# Mutating a nanobody against a Cry22Aa Ig-like domain-containing protein

The surface covered by this nanobody was a patch of short strands and loops, where aliphatic side chains and tyrosines mixed with a few acidic residues. It belonged to a Bacteroidota protein annotated as pesticidal crystal protein Cry22Aa Ig-like domain-containing protein. All structures and outcomes here were computed, not measured.

Target sequence: MKNVKYLLLTLMAVTLLISACKKDDNADKAKPFIEVLGYDPVYTALGLPYIDAGALAWDITATGDTVDITSRLVTQNNVDTQVAGTYEVTYNVTDEAGNAADERKRQVKVVIGK

Starting nanobody: EVQLVESGGGLVQPGGSLRLSCAASGFTFRSYVMSWVRQAPGKGLEWVATINPQGNQKYYVDSVKGRFTISRDNAKKSLYLQMNSLRAEDTAVYYCAGPGNWYGGVTILLIFDHRGQGTLVTVSS

Computed backbone of the complex, before any changes:
């Protein structure tokens, strides 16, 4: 009875270790990340220009070094300073291998009069 | 604590040039939008120029376009203003401004908390 339980648990553990080793080697080392610059949230006045501070994008090599991939950064900035309210600026990046970073965001608040 | 120290002002003839510098400390300089503002004698603050963290987006008040160039060196934590073809109307105390949570006209009121002592530029014959 006990020997059969240990055999099944040992077999499951070996299977998980093999799968983890095969899959983990590339996923974590390849995932890029985004550094959002400036403040979040950020405020601007109704009718004035909004100048976004932007973000940087970094890829991680197999040796753990970072490489600047900001040229691949995709920014969505639909802030309309003629309409008071809260907006989001979003940042996304995908490296050359097709790995995507977690999306990063900034709140932009267009406020009436100060 | 945020510290900004302006330098490079002086007396100059019309048509002359000056380069202003701002040494920044107490914050992550490379991450923030930075500005120059000025105050002429007897007048309020006027926004002059703004530069993004990467230094590849620059904005100017119309009266200085083509004459002034804003720049930054993030490794040296320094902000610069190259002023060419100076006019009497450019006479003012110039302030380095930032980091601020606001940009443009509204940010001027908040920038008073994050600006240096200024550097005087006098353009006179």
């Amino acid at each position: 009875m006990k020997n059969v339980k240990y055999l099944l648990l040992t077999l499951m553990a070996v299977t998980l270790l093999i799968s983890a080793c095969k899959k983990d080697d590339n996923a974590d080392k390849a995932k890029p990340f985004i550094e959002v610059l400036g403040y979040d949230p950020v405020y601007t006045a109704l009718g004035l220009p909004y100048i976004d501070a932007g973000a940087l994008a970094w890829d991680i090599t197999a040796t753990g070094d970072t490489v600047d991939i900001t040229s691949r950064l995709v920014t969505q900035n639909n802030v309309d300073t003629q309409v008071a309210g809260t907006y989001e600026v979003t940042y996304n990046v995908t490296d050359e291998a097709g790995n995507a970073a977690d999306e990063r965001k900034r709140q932009v608040k267009v406020v009436i009069g100060k | 604590e945020v510290q900004l120290v302006e330098s490079g002002g002086g007396l100059v003839q019309p048509g002359g040039s000056l380069r202003l510098s701002c040494a920044a400390s107490g914050f992550t300089f490379r991450s923030y939008v930075m500005s120059w503002v000025r105050q002429a004698p007897g007048k309020g603050l006027e926004w002059v120029a703004t530069i993004n963290p990467q230094g590849n987006q620059k904005y100017y008040v119309d009266s200085v376009k083509g004459r002034f160039t804003i720049s930054r060196d993030n490794a040296k934590k320094s902000l610069y203003l190259q002023m060419n073809s100076l006019r009497a109307e450019d006479t003012a105390v110039y302030y380095c401004a930032g980091p601020g949570n606001w940009y443009g006209g509204v940010t001027i009121l908040l920038i008073f908390d994050h600006r240096g002592q200024g550097t005087l530029v006098t353009v006179s014959s």

Numbering runs sequentially along each chain and follows no antibody scheme. In the starting model, the binder's CDR1 lay against target Glu35, Gly38, Tyr39 and Ala53. CDR2 covered target Leu37, Ile51 and Ala53, while CDR3 reached the region around target Tyr43. Each trial was made on the baseline, the best design up to that point.

## Trial 1: tyrosine in place of Pro53

Relative to the baseline, the binder with tyrosine in place of Pro53 was predicted to bind far worse. This CDR2 proline had rested on target Leu37 and Ala53, and with tyrosine the nanobody could not be placed reliably. The spot probably lacked room for a large ring, or the loop needed proline's rigidity.

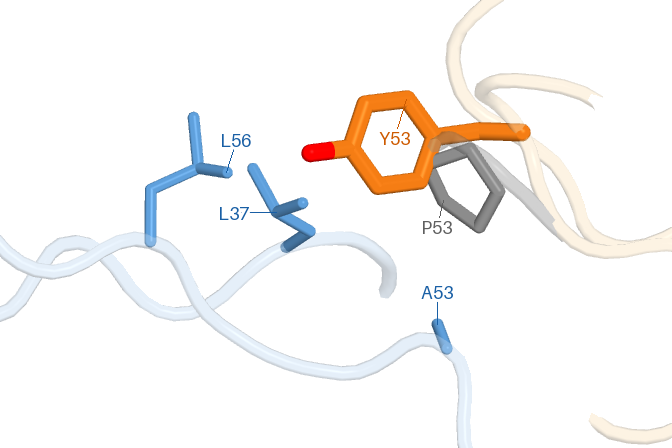
Tyrosine in place of Pro53 near target Leu37, Ala53 and Leu56, with the old side chain gray, the new one orange and target residues blue. In every panel, a dashed line is a polar contact in that particular model; the text counts only contacts that most of the models share.

## Trial 2: aspartate in place of Gly100, phenylalanine in place of Ile108

The binder with aspartate in place of Gly100 and phenylalanine in place of Ile108, both in CDR3, outbound the baseline in the prediction. Position 100 only grazed target Tyr39 before and after. Ile108 had lacked a steady partner, whereas phenylalanine lay against target Ala45 and Gly113. The pose shifted, and binder Tyr103 gained a backbone hydrogen bond with target Tyr43. The new packing may have helped, but neither mutation was tested alone. Both were carried forward.

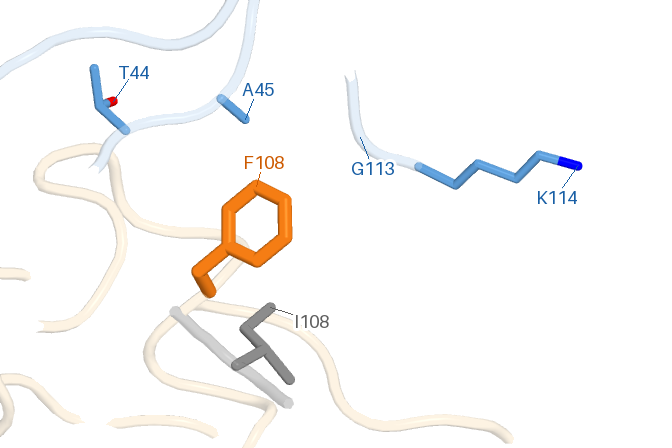
Phenylalanine in place of Ile108 near target Thr44, Ala45, Gly113 and Lys114, with the old binder laid onto the new pose.

## Trial 3: arginine in place of Tyr32, serine in place of Asp100

With arginine in place of Tyr32 and serine in place of Asp100, the predicted consequence for binding was a large loss. In CDR1, Tyr32 had covered target Gly38 and Tyr39, and arginine kept only Tyr39. Serine, like aspartate, merely brushed Tyr39. Losing a flat ring over glycine was a plausible cause, though the two mutations could not be separated.

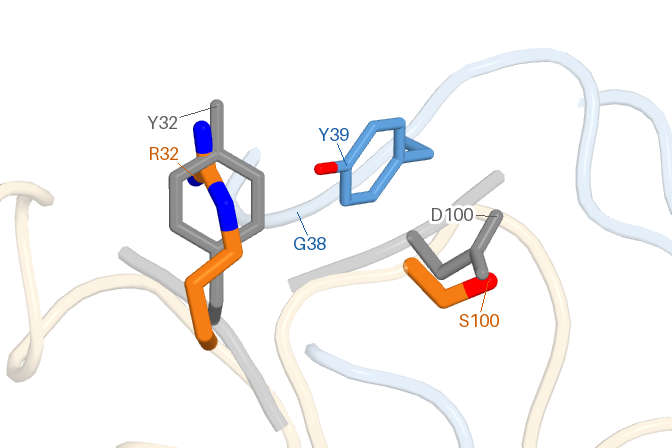
Arginine in place of Tyr32 and serine in place of Asp100, beside target Gly38 and Tyr39.

## Trial 4: phenylalanine in place of Asn101

After phenylalanine was put in place of Asn101, the modelled complex showed impaired binding. This CDR3 asparagine had leaned on target Tyr39, while phenylalanine found no lasting contact. The pose moved and binder Tyr103 lost its backbone bond to target Tyr43, suggesting that the ring unsettled the loop.

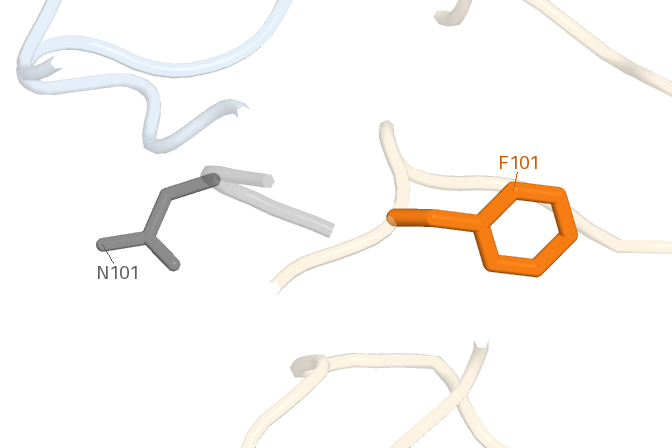
Phenylalanine in place of Asn101, with the old binder laid onto the new pose.

## Trial 5: tyrosine in place of Trp102

Tyrosine in place of Trp102 was predicted to be a neutral change. In this baseline the CDR3 tryptophan only skimmed target Val42 and Tyr43, and tyrosine settled against Tyr43. Either aromatic seemed adequate, and tryptophan stayed.

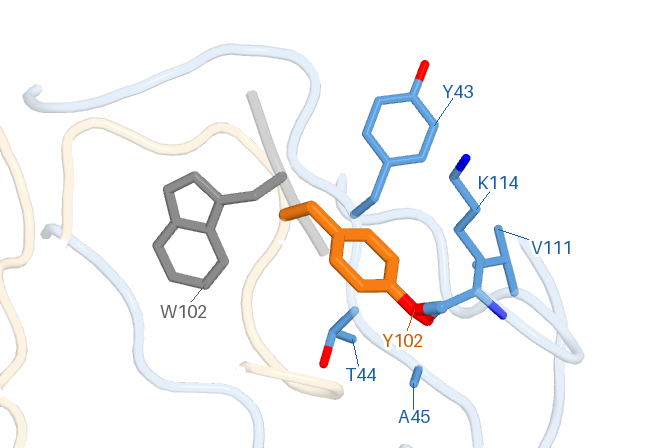
Tyrosine in place of Trp102, near target Tyr43, Thr44 and Val111.

## Trial 6: glycine in place of Tyr103

Incorporating glycine in place of Tyr103 left predicted affinity about the same. The backbone bond to target Tyr43 gave way to light contacts with Val42, Tyr43, Thr44, Tyr50 and Ile51, while binder Val106 gained packing against target Pro49. That may have compensated, or the ring and bond mattered little in this baseline. Tyrosine was retained.

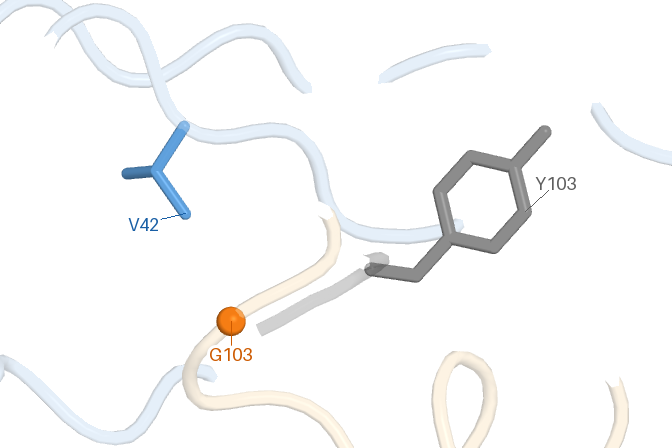
Glycine in place of Tyr103 near target Val42, with the old binder laid onto the new pose.

## Trial 7: methionine in place of Val33

Relative to the baseline, methionine in place of Val33 gave similar predicted binding. The longer CDR1 side chain kept target Ala53 and reached Ile51, and binder Tyr103 gained a hydrogen bond to the backbone of target Tyr39. However, binder Thr50 lost its own contact with Ile51, so the change looked like a trade. Valine stayed.

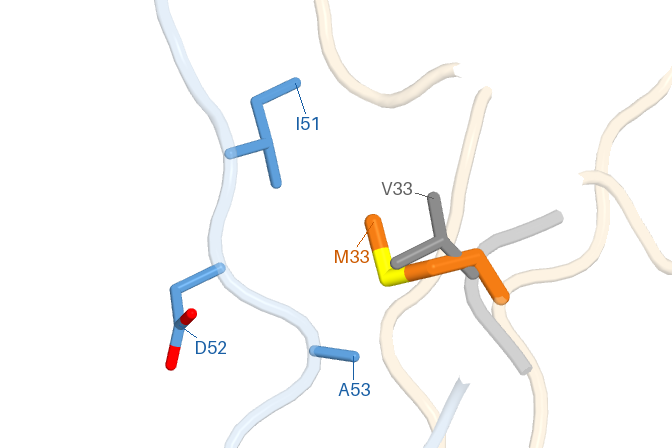
Methionine in place of Val33, beside target Ile51, Asp52 and Ala53.

## Trial 8: tryptophan in place of Pro53

The binder with tryptophan in place of Pro53 fell far short of the baseline in predicted binding. Proline's fit against target Leu37 and Ala53 was gone, and no trustworthy pose emerged. As with tyrosine, excess bulk or lost loop rigidity could have been responsible.

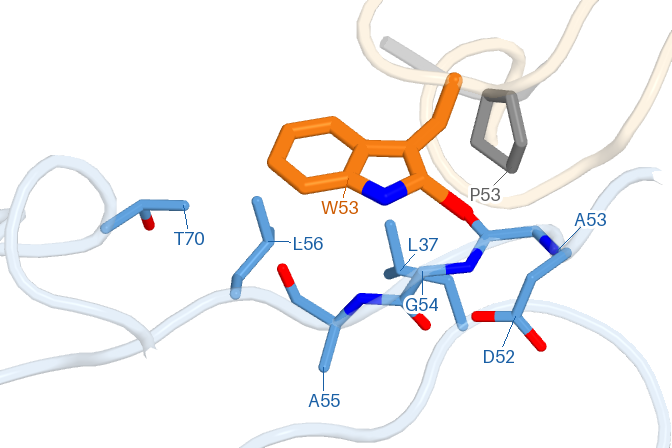
Tryptophan in place of Pro53, among target residues including Leu37, Ala53 and Leu56.

## Trial 9: arginine in place of Ser31

With arginine in place of Ser31, the modelled complex showed improved binding. Serine had offered only a backbone hydrogen bond with target Gly38. Arginine kept it and added a salt bridge to target Glu35, a hydrogen bond to the Val36 backbone and packing along Leu37. Its long aliphatic stem and charged tip apparently suited this partly greasy, partly acidic edge. This CDR1 mutation was carried forward.

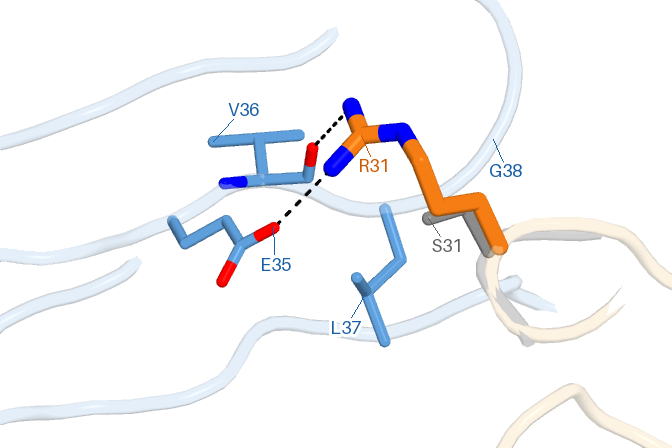
Arginine in place of Ser31, beside target Glu35, Val36, Leu37 and Gly38.

## Trial 10: tyrosine in place of Asn101

Tyrosine in place of Asn101 was predicted to make a worse binder. In this baseline, asparagine touched target Tyr39 and Tyr43 and shared a backbone hydrogen bond with the latter. Tyrosine kept only Tyr39. Binder Trp102 also lost target Val111, and binder Tyr103 lost its backbone bond to Tyr43. Again, an aromatic here seemed to disturb its neighbors.

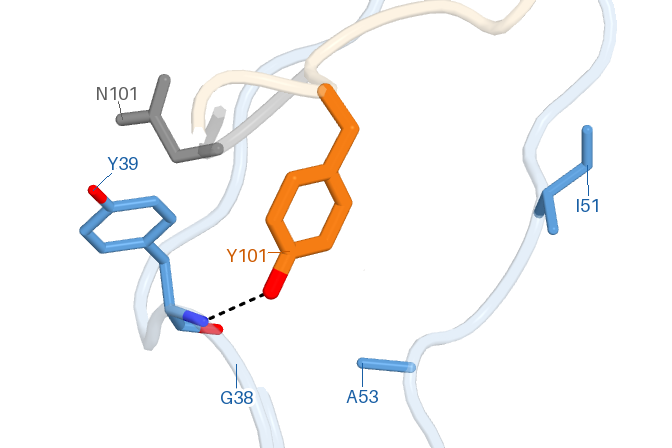
Tyrosine in place of Asn101 near target Gly38, Tyr39, Ile51 and Ala53, with the old binder laid onto the new pose.

## Trial 11: tyrosine in place of Pro99

Incorporating tyrosine in place of Pro99 sharply reduced predicted affinity. This CDR3 proline had sat against target Tyr39, whereas tyrosine only grazed Tyr39, Pro49 and Ile51. In the shifted pose, binder Trp47 gained target Pro49 and binder Tyr103 gained Val111. But binder Arg30 lost its salt bridge to target Glu35, and binder Asn101 lost both its packing and its backbone bond with Tyr43. Proline probably helped seat the whole interface.

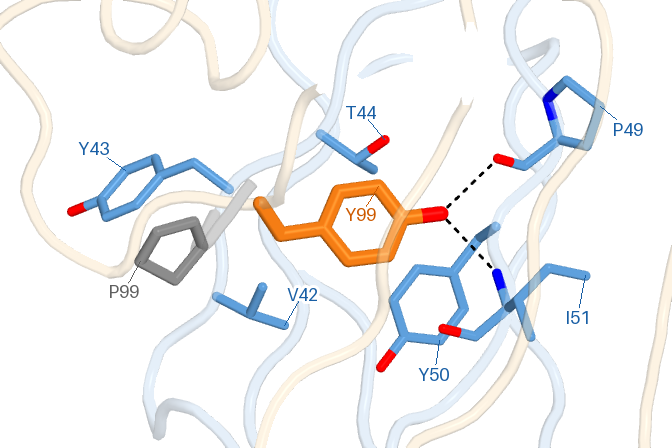
Tyrosine in place of Pro99 near target Tyr43, Pro49 and Ile51, with the old binder laid onto the new pose.

## Trial 12: proline in place of Val33, aspartate in place of Tyr103

Relative to the baseline, proline in place of Val33 with aspartate in place of Tyr103 was predicted to bind worse. Proline barely reached target Ala53, which valine had covered. Aspartate kept the backbone bond to target Tyr43 and the packing against Tyr50 and Ile51. It added a hydrogen bond to the Ile51 backbone but gave up Val42 and Asp52. Thinner packing at either site, or a negative charge near target Asp52, might have been the cost.

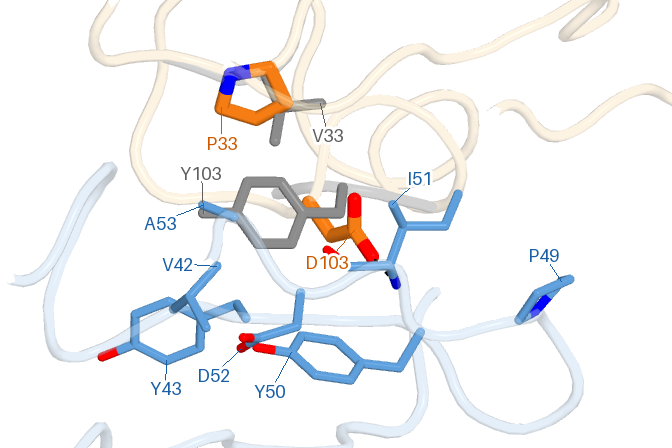
Proline in place of Val33 and aspartate in place of Tyr103, near target Val42, Tyr43, Tyr50, Ile51 and Ala53.

## Trial 13: phenylalanine in place of Gln54

The binder with phenylalanine in place of Gln54 roughly matched the baseline in predicted binding. The CDR2 glutamine had touched target Leu56, and the ring reached both Leu56 and Leu37. Binder Tyr59 gained target Pro49, but binder Arg30 lost its salt bridge to Glu35, perhaps cancelling the extra hydrophobic contact. Glutamine stayed.

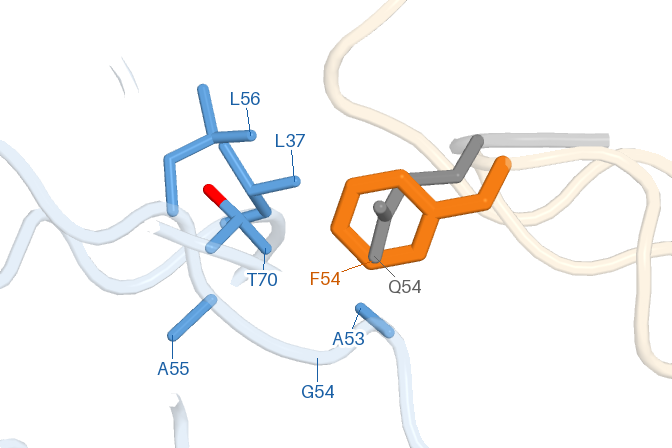
Phenylalanine in place of Gln54, near target Leu37, Ala55 and Leu56.

## Trial 14: isoleucine in place of Lys58

For isoleucine in place of Lys58, the predicted consequence was a gain in binding. Lysine had made no steady contact, and isoleucine only brushed target Ile51. Elsewhere in CDR2, binder Asn52 and Gln57 each gained a hydrogen bond to the backbone of target Asp52, and binder Tyr59 met target Pro49. The benefit was probably indirect, with the β-branched residue perhaps steadying its strand. The mutation was carried forward.

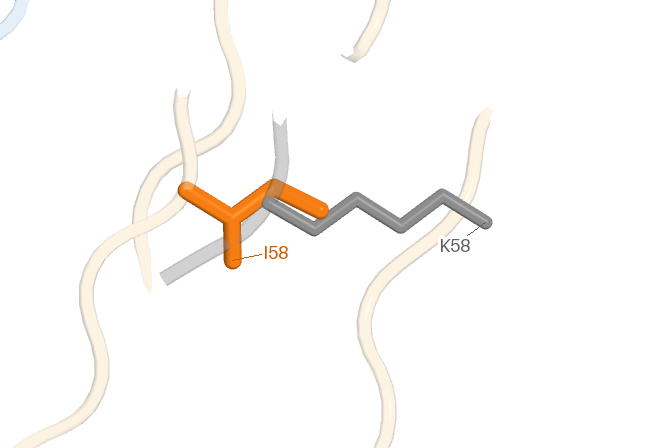
Isoleucine in place of Lys58 on the binder.

## Trial 15: tyrosine in place of Asn52

With tyrosine in place of Asn52, the modelled complex showed severely impaired binding. Asparagine had bonded to the backbone of target Asp52. Tyrosine bonded to the Ile51 backbone instead and spread over Ile51, Asp52 and Ala53. Although binder Gln54 gained target Leu37, binder Val33 lost Ala53, Thr50 lost Ile51, and Arg31 lost its bond to Val36. The ring seemingly made its contacts by displacing others.

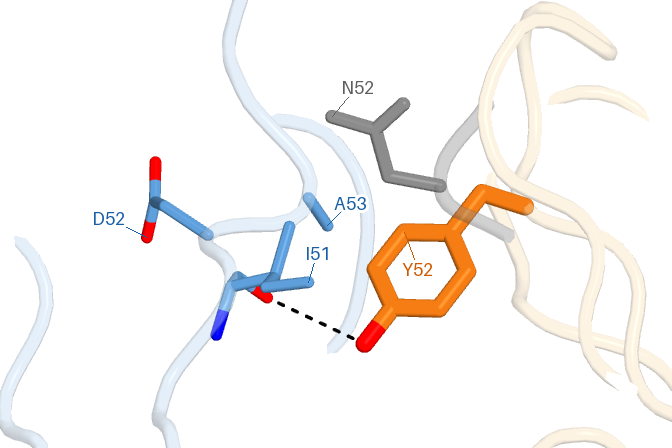
Tyrosine in place of Asn52, beside target Ile51, Asp52 and Ala53.

## Trial 16: tyrosine in place of Asn101, glycine in place of Trp102

Tyrosine in place of Asn101 with glycine in place of Trp102 was predicted to make a far worse binder. The original pair had engaged target Tyr39, Tyr43 and Val111, and neither replacement held a steady contact. The backbone of binder Pro99 gained a hydrogen bond to target Tyr39, but binder Gln57 lost its bond to Asp52 and binder Tyr103 lost Val42. The drop exceeded that for tyrosine alone, hinting that Trp102 contributed, although the baselines differed.

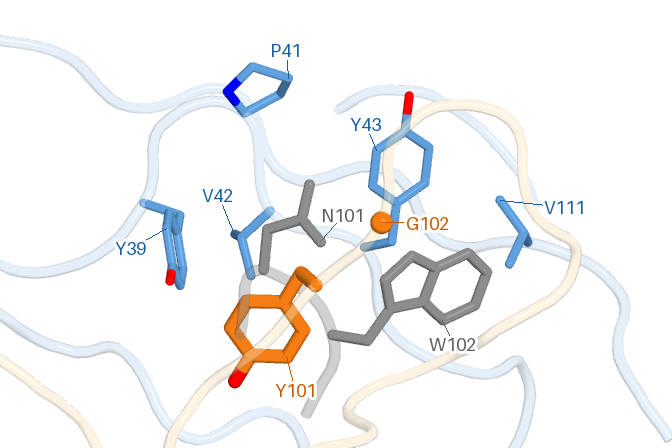
Tyrosine in place of Asn101 and glycine in place of Trp102, near target Tyr39, Val42, Tyr43 and Val111.

## The best design and what the predictions favored

The best design came from trial 14 and was predicted to bind far better than the start, with a confidently modelled interface. It carried arginine in place of Ser31, isoleucine in place of Lys58, aspartate in place of Gly100 and phenylalanine in place of Ile108.

Final sequence: EVQLVESGGGLVQPGGSLRLSCAASGFTFRRYVMSWVRQAPGKGLEWVATINPQGNQIYYVDSVKGRFTISRDNAKKSLYLQMNSLRAEDTAVYYCAGPDNWYGGVTFLLIFDHRGQGTLVTVSS

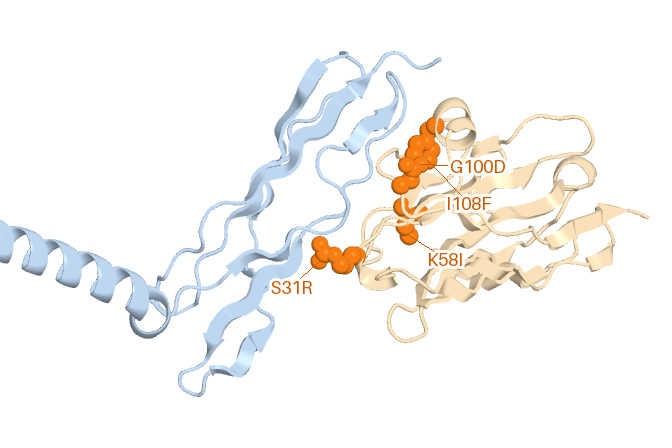
The final complex, with the target pale blue, the binder pale orange and the side chains that differ from the start as orange spheres.

In CDR1, the predictions favored arginine at position 31, joining Arg30 at target Glu35, with Tyr32 left over target Gly38 and Tyr39. In CDR2, they favored compact residues: Pro53 against target Leu37 and Ala53, and Asn52 bonding to the target backbone at Asp52, apparently supported by isoleucine at 58.

In CDR3, they favored Pro99 and Asn101 against target Tyr39, with Asn101 pairing backbone to backbone with target Tyr43, followed by tryptophan or tyrosine at 102. Asp100 and Phe108 were supported only as a pair, and neither was among the final model's steady contacts. Binder positions 33, 54 and 103 each tolerated a single mutation without benefit.

The main thing to avoid was an aromatic ring at binder position 52, 53, 99 or 101, where every one tried lowered predicted binding.